Reshaping a minibinder against a DUF1987 protein

The target was a DUF1987 domain-containing protein from Betaproteobacteria, and the binder was a helical minibinder of 65 residues.

Target sequence: MNELNIIATNSTPMIRTDSTSGTLQLAGDSYPEHAFEFFAPLMAWVKQHLAQGDAPLRLELALLYLNTSSVRILMDILDQAEEAFQAGRDVSLTWRYDSDNERVAELAEEFREDCTFPFTIEACETR

Starting binder: SKEELRKRYEEHLKNFRENMAEAAEEFKEMIEEGAPSEELRKALKLMRILLRQFELVAEFYIKSQ

In silico complex, binder last:
Amino acid sequence: MNELNIIATNSTPMIRTDSTSGTLQLAGDSYPEHAFEFFAPLMAWVKQHLAQGDAPLRLELALLYLNTSSVRILMDILDQAEEAFQAGRDVSLTWRYDSDNERVAELAEEFREDCTFPFTIEACETR
Amino acid sequence: SKEELRKRYEEHLKNFRENMAEAAEEFKEMIEEGAPSEELRKALKLMRILLRQFELVAEFYIKSQ
């Protein structure tokens, strides 16, 4: 399976995957002008990872601002994760946020509301 | 600077207005087409998230007044 290693920009997040551990990392701001093109490789990775094997899915998020298209894509990824969890897959998510910006935790809570898999929202210190 | 904060707020407000108007129009179309309740609830969730993100920016600006 092809892994992703996309470097963050001012307007797009870092994306890293490891299909052996089932880890998917997203960090930074996300307001790409063409979000579906930008996220197409990630959406393909998620679909393939969940269609093959029984390795877990571990989402590690440190997202800040998401434009509308990025919100829709994240909602779709979380819907796929929830469906896989309901079918017995080992799924978890950790959303890390800067302890100085507690409103990011409130945003993460909106995404968590319809998820039944383990979904941790964790404060971290800024460096 | 206050000028930078005001420009950022105005840009986010413009984006919020446009995105929420689009989401509302999509919701109206979904009702007219008989979309399932589950899809309607997802559309409402999108609207809540858009509002929450705008609140992040608006609260920062309000506190700077």

The target's site combined a loop (L64 to N67) with two helical stretches. One presented T68, V71, R72, M75 and D79; the other presented R103, E106, L107, E110, F111 and E113, with D114 just beyond. All structures and binding effects here were computed, and none was measured.

Each step made substitutions in the template, meaning the best design so far. Below, substituted residues belong to the binder, and the partners they contact belong to the target.

1. R8Y/K42R changed R8 in helix 1, which had no steady partner, and K42 in helix 2, which formed a salt bridge with D79. Predicted affinity was retained, and the template stayed. Y8 found no lasting contact either, while R42 kept the bridge and also lay against M75. Either long, positive side chain apparently suited D79.

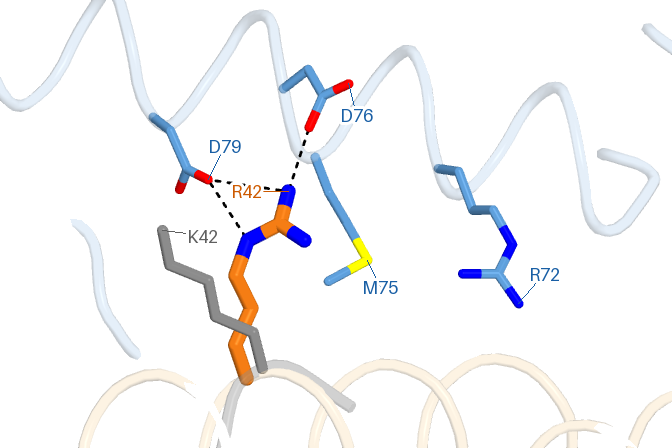
K42R near target M75 and D79, with the old side chain gray, the new one orange and target residues blue. In every panel, a dashed line is a polar contact in that particular model; only those that persist from model to model count as bonds in the text.

2. L46F/R52H replaced two helix 2 residues. L46 had rested on V71, R72 and M75; R52 had bridged to E106 and E110 and touched L107, close to the like-charged R103. The mutant was classed as affinity-reducing in the prediction and dropped. F46 added T68, and H52 hydrogen-bonded to the L107 backbone but lacked both salt bridges. Binder Q53 stopped packing against L66, suggesting that one or both rings disturbed the fit.

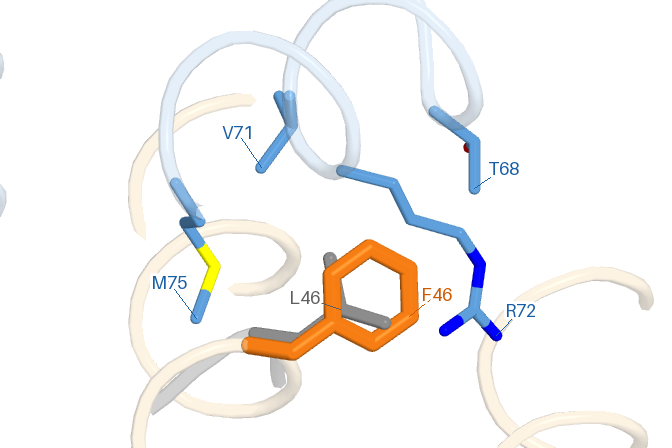
L46F beside target T68, V71, R72 and M75.

3. L46M/R48S changed the same leucine and its helix 2 neighbor R48, which paired with E110 and E113. The variant seemed, in the model, to bind about as strongly as the template and was not adopted. M46 traded M75 for T68, and S48 only grazed E110. Binder K45 switched from D114 to both glutamates, perhaps covering for the missing arginine.

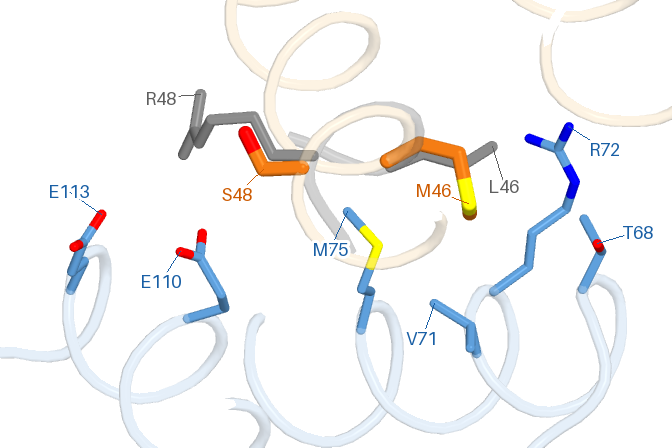
L46M/R48S with target T68, V71, R72, M75, E110 and E113.

4. K42Q/I49Y altered the partner of D79 and the mid-helix isoleucine that sat on V71, M75 and F111. Upon these substitutions, the complex was predicted to form far less readily, and both were discarded. Q42 touched M75 but made no salt bridge. Y49 left M75 and reached L66 and L107, while binder Q53 lost its packing on L66. The missing charge, crowding by the ring, or both could have been responsible.

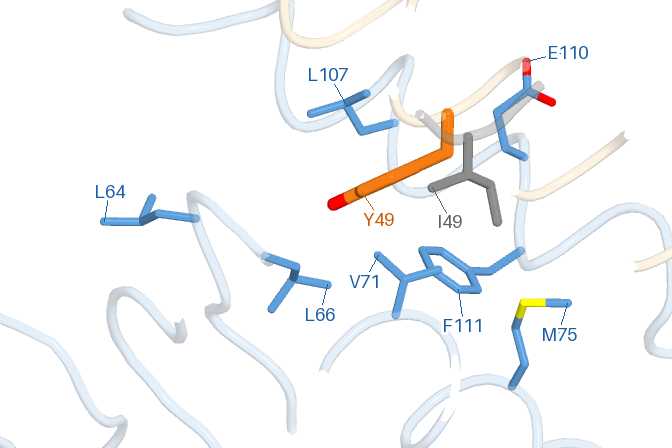
I49Y among target L66, V71, M75, L107 and F111.

5. K42E/K45E reversed two charges on helix 2. K42 had paired with D79; K45 had paired with D114, lain against M75 and F111, and hydrogen-bonded to the F111 backbone. When both were introduced, predicted binding was greatly weakened, so the template stood. Each glutamate now faced an aspartate, and binder R48 lost its bridges too. Repulsion from this acidic edge was the likely cause.

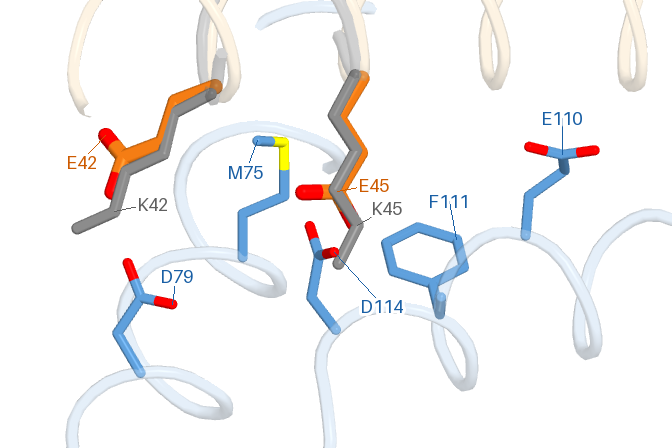
K42E/K45E near target M75, D79, F111 and D114.

6. R52Y/L56K replaced the arginine bridging E106 and E110, and the leucine one turn later that leaned on R103. This binder was expected to bind less avidly than the template and was set aside. Y52 hydrogen-bonded to E106 and touched L107 but left E110. K56 bridged to E106 while lying against the positive R103, which lost its bridge to binder E59. The new polar contacts apparently did not repay those losses.

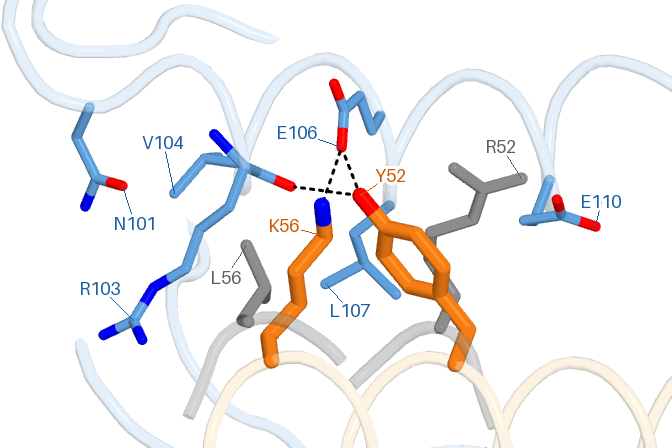
R52Y/L56K with target R103, E106, L107 and E110.

7. I49D/Q53M changed the isoleucine on V71, M75 and F111, along with Q53 in helix 2, which touched Y65, L66 and L107 and hydrogen-bonded to the L66 backbone. Predicted affinity diminished sharply, and the pair was rejected. The binder shifted, leaving D49 near the acidic E110 and D114 and M53 on V71, L107, E110 and F111. A carboxylate was probably ill suited to an oily patch bordered by acids.

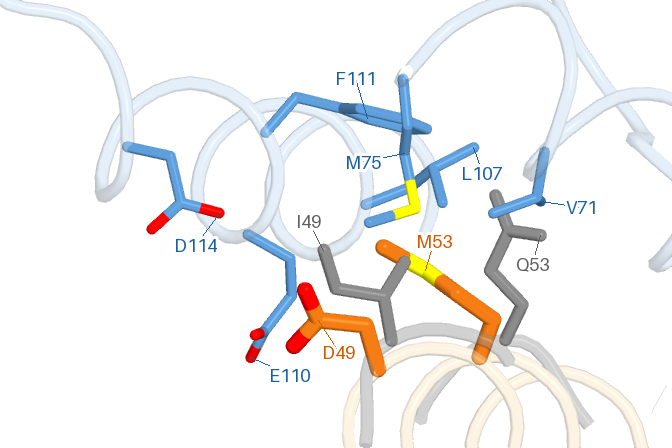
I49D/Q53M near target V71, M75, L107, E110, F111 and D114, with the template overlaid on the new pose.

8. R48H/Q53N shortened both the partner of E110 and E113 and the glutamine spanning the loop and L107. The computed classification was affinity-reducing, and neither was kept. H48 scarcely reached E110; N53 held the backbone hydrogen bond but fell short of L107. Since R48's bridges had been dispensable in step 3, the missing L107 contact was the likelier explanation.

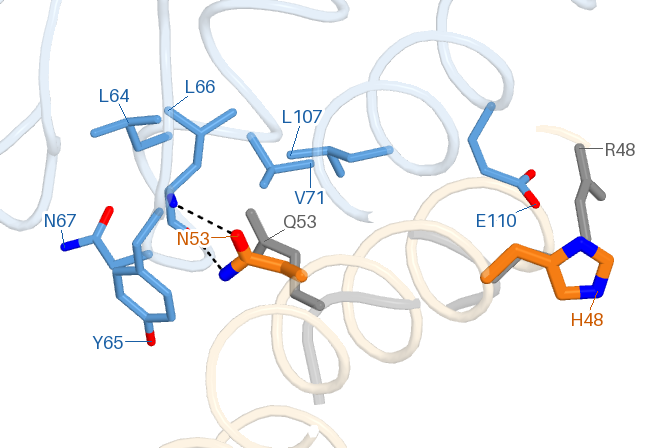
R48H/Q53N with target Y65, L66, L107 and E110.

9. L50F/Q53L changed the helix 2 leucine resting on T68 and again replaced Q53, with its hydrogen bond to L66. It seemed that the modelled variant bound about as strongly as the template, which remained in place. F50 still touched T68. L53 contacted Y65, L66 and L107 without the hydrogen bond, suggesting that nonpolar packing could stand in for it.

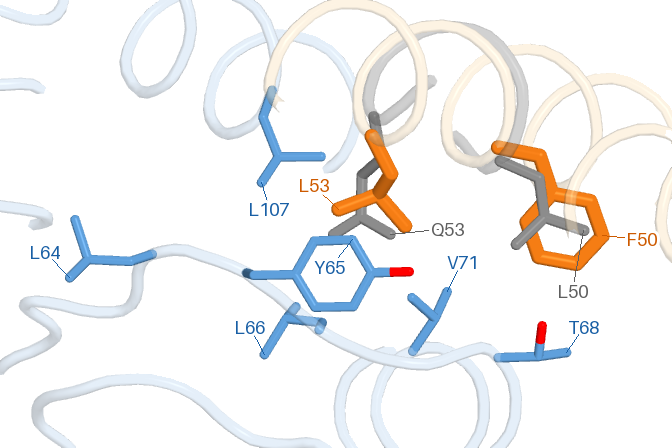
L50F/Q53L beside target Y65, L66, T68 and L107.

10. F16Y/Q53L combined that same substitution of the loop-binding glutamine with one at F16 in helix 1, which had no stable target contact. Upon this change, the complex was predicted to form more readily, and the variant became the template. Y16 hydrogen-bonded to the L66 backbone, while L53 packed against L66 and L107. Binder L56 gained L64 and Y65, and binder H12 moved from Y65 to Y31. The tyrosine plausibly took over the glutamine's polar role, though it was never tested alone.

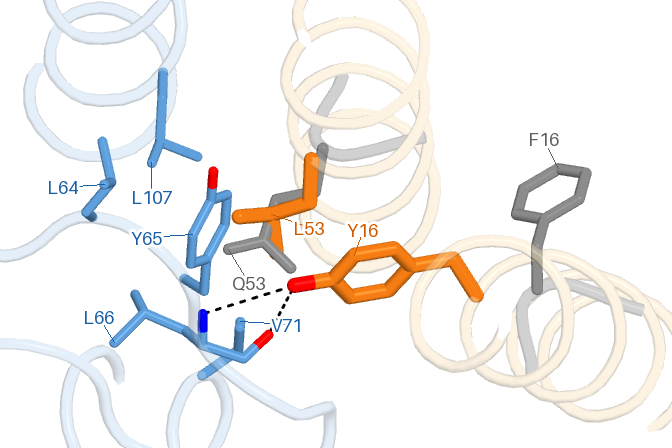
F16Y/Q53L with target L64, Y65, L66 and L107.

11. R52I/F60N replaced the arginine bridging E106 and E110, and F60, late in helix 2, which lay on Y65 and N101. When these were introduced, predicted binding was essentially unchanged, and they were not carried forward. I52 still packed against E106, L107 and E110, while binder K45 picked up a bridge to E110. N60 exchanged ring packing for a hydrogen bond to Y65. Both may have been neutral, or a gain may have offset a loss.

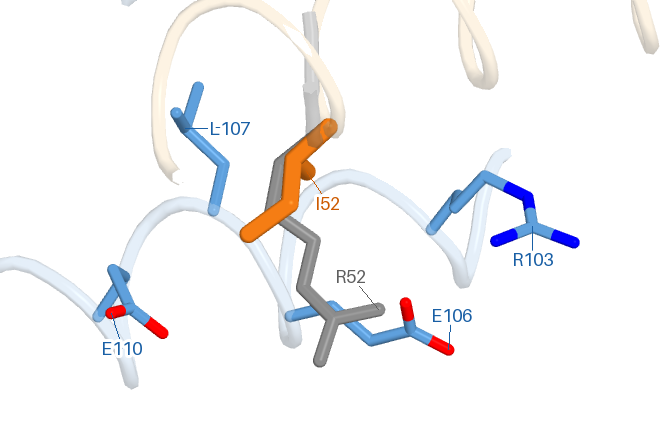
R52I beside target E106, L107 and E110.

12. R8K/K45Y changed R8, which only brushed Y31, and K45, which touched M75 and F111 and paired with D114. The binder was expected to bind less avidly than the template and was dropped. K8 remained marginal, near D29 and Y31. Y45 touched M75, E110 and D114 and hydrogen-bonded to the backbone of E110 and F111, but offered no salt bridge. As in step 5, this position seemed to need a positive charge.

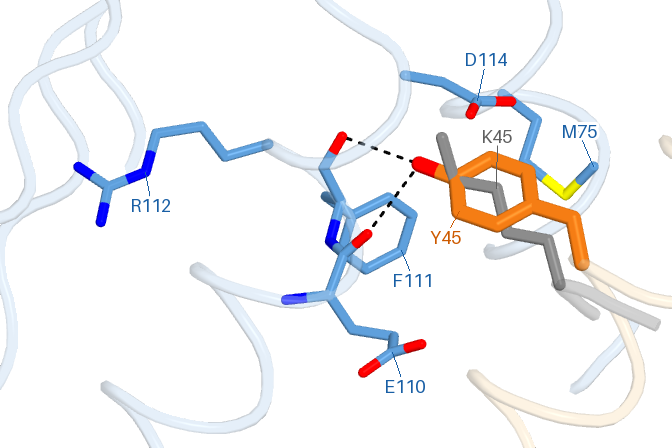
K45Y near target M75, E110, F111 and D114.

13. K42E/L53P replaced the lysine paired with D79 and the leucine on L66 and L107. Predicted affinity fell steeply, so the template was kept. No reliable binding pose emerged, leaving no contacts to interpret. On general grounds, glutamate could have repelled D79, and proline, lacking a backbone NH, could have disrupted helix 2.

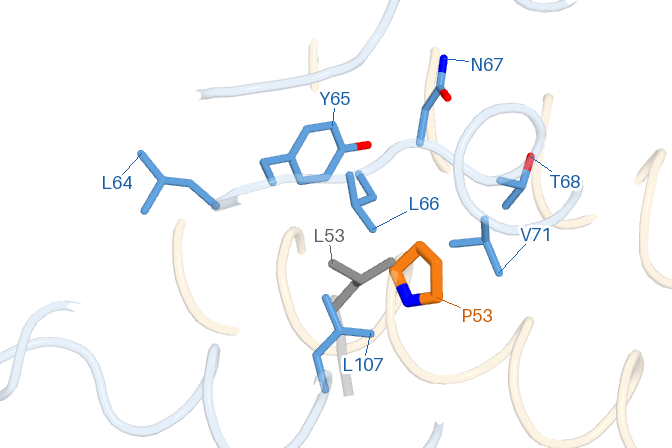
L53P with target Y65, L66, V71 and L107.

14. N19M/R52I changed N19 in helix 1, which touched and hydrogen-bonded to T68, and revisited the arginine bridging E106 and E110. The prediction classed this mutant as affinity-enhancing, and it became the template. M19 lay against N67, and I52 against E106, L107 and E110. Binder H12 regained Y65, while binder K45 moved from F111 toward E110. Nonpolar packing apparently served better than the polar links it replaced, but neither substitution could be credited alone.

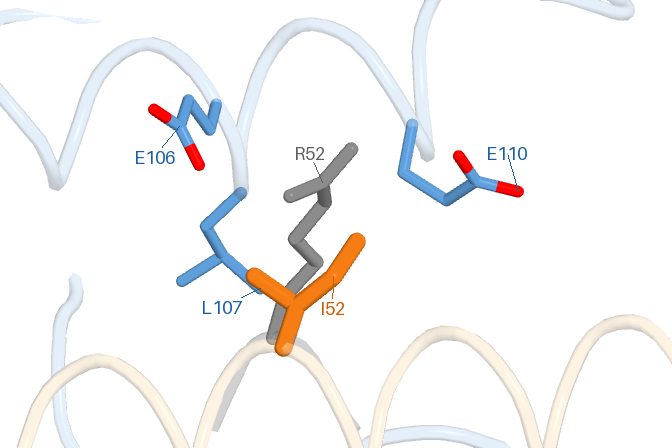
R52I against target E106, L107 and E110.

15. L53A/V57K altered consecutive turns of helix 2, where L53 touched L107 and V57 touched Y65. The variant seemed, by prediction, to bind far less strongly than the template and was discarded. Its placement was too uncertain to assign contacts. Alanine may have left a gap over L107, and lysine may have put a charge where nonpolar packing was needed.

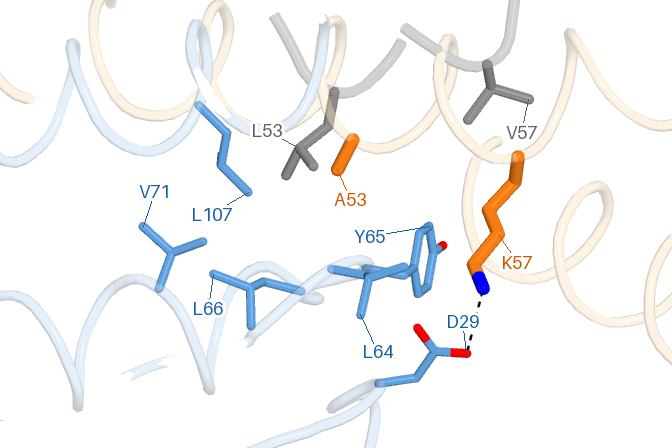
L53A/V57K near target L64, Y65, L66 and L107.

16. L46H/F60H put histidines in place of L46, then on T68, V71 and R72, and F60, on Y65 and N101. Upon these substitutions, the modelled complex formed much less readily, and the template stayed. H46 hydrogen-bonded to T68 and touched R72 but lost V71; H60 hydrogen-bonded to Y65. Because a polar residue at 60 had been tolerated in step 11, the loss of nonpolar packing at 46 was the stronger suspect.

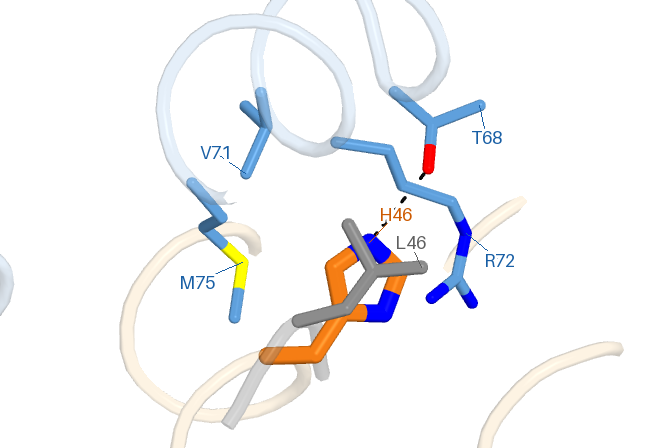
L46H beside target T68, V71, R72 and M75.

17. Y16K/E59W replaced the tyrosine that touched L66 and hydrogen-bonded to its backbone, and E59, late in helix 2, which lay against R103. When both were introduced, predicted binding was severely weakened, and neither was kept. K16 barely reached Y65, W59 settled on N101, and binder K45 lost its bridges to E110 and E113. Losing the hold on L66 probably mattered, although the bulky tryptophan could have contributed.

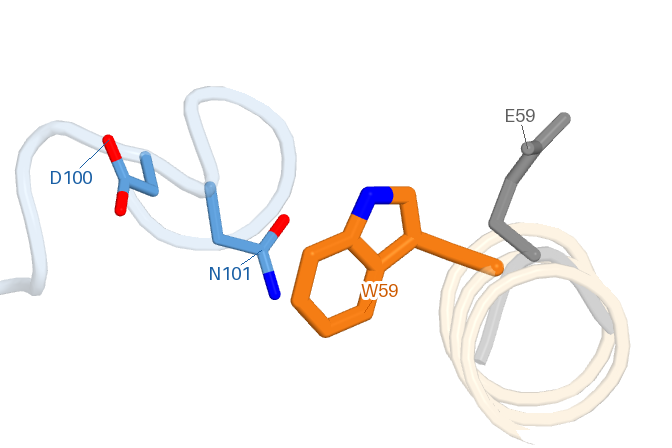
E59W near target D100 and N101, with the template overlaid on the new pose.

The best design was the step 14 variant, carrying F16Y/N19M/R52I/Q53L. It was predicted to bind far better than the starting binder, with a confidently modelled interface.

Final binder: SKEELRKRYEEHLKNYREMMAEAAEEFKEMIEEGAPSEELRKALKLMRILLILFELVAEFYIKSQ

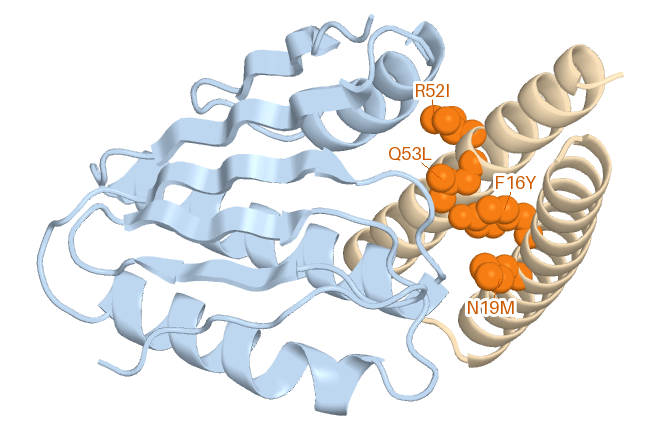
The final complex, with the target pale blue, the binder pale orange and the side chains that differ from the start as orange spheres.

For this target, the predictions favored a nonpolar stripe along binder helix 2: leucine or methionine at 46 and isoleucine at 49 over target V71, isoleucine at 52 and leucine at 53 over target L107, and L56, V57 and F60 toward target R103 and Y65. On helix 1, they favored tyrosine at 16 to hydrogen-bond with the target's L66 backbone, and methionine at 19 beside its N67. They also favored positive side chains at 42 and 45, facing target D79 and the E110, E113 and D114 cluster, while 48, 50 and 60 showed some tolerance.

Since substitutions always came in pairs, the warnings are inferences. The predictions argued against acids at 42, 45 or 49, loss of the charge at 45, rings at 46, 49 or 52, short side chains or proline at 53, and lysine at 16, 56 or 57.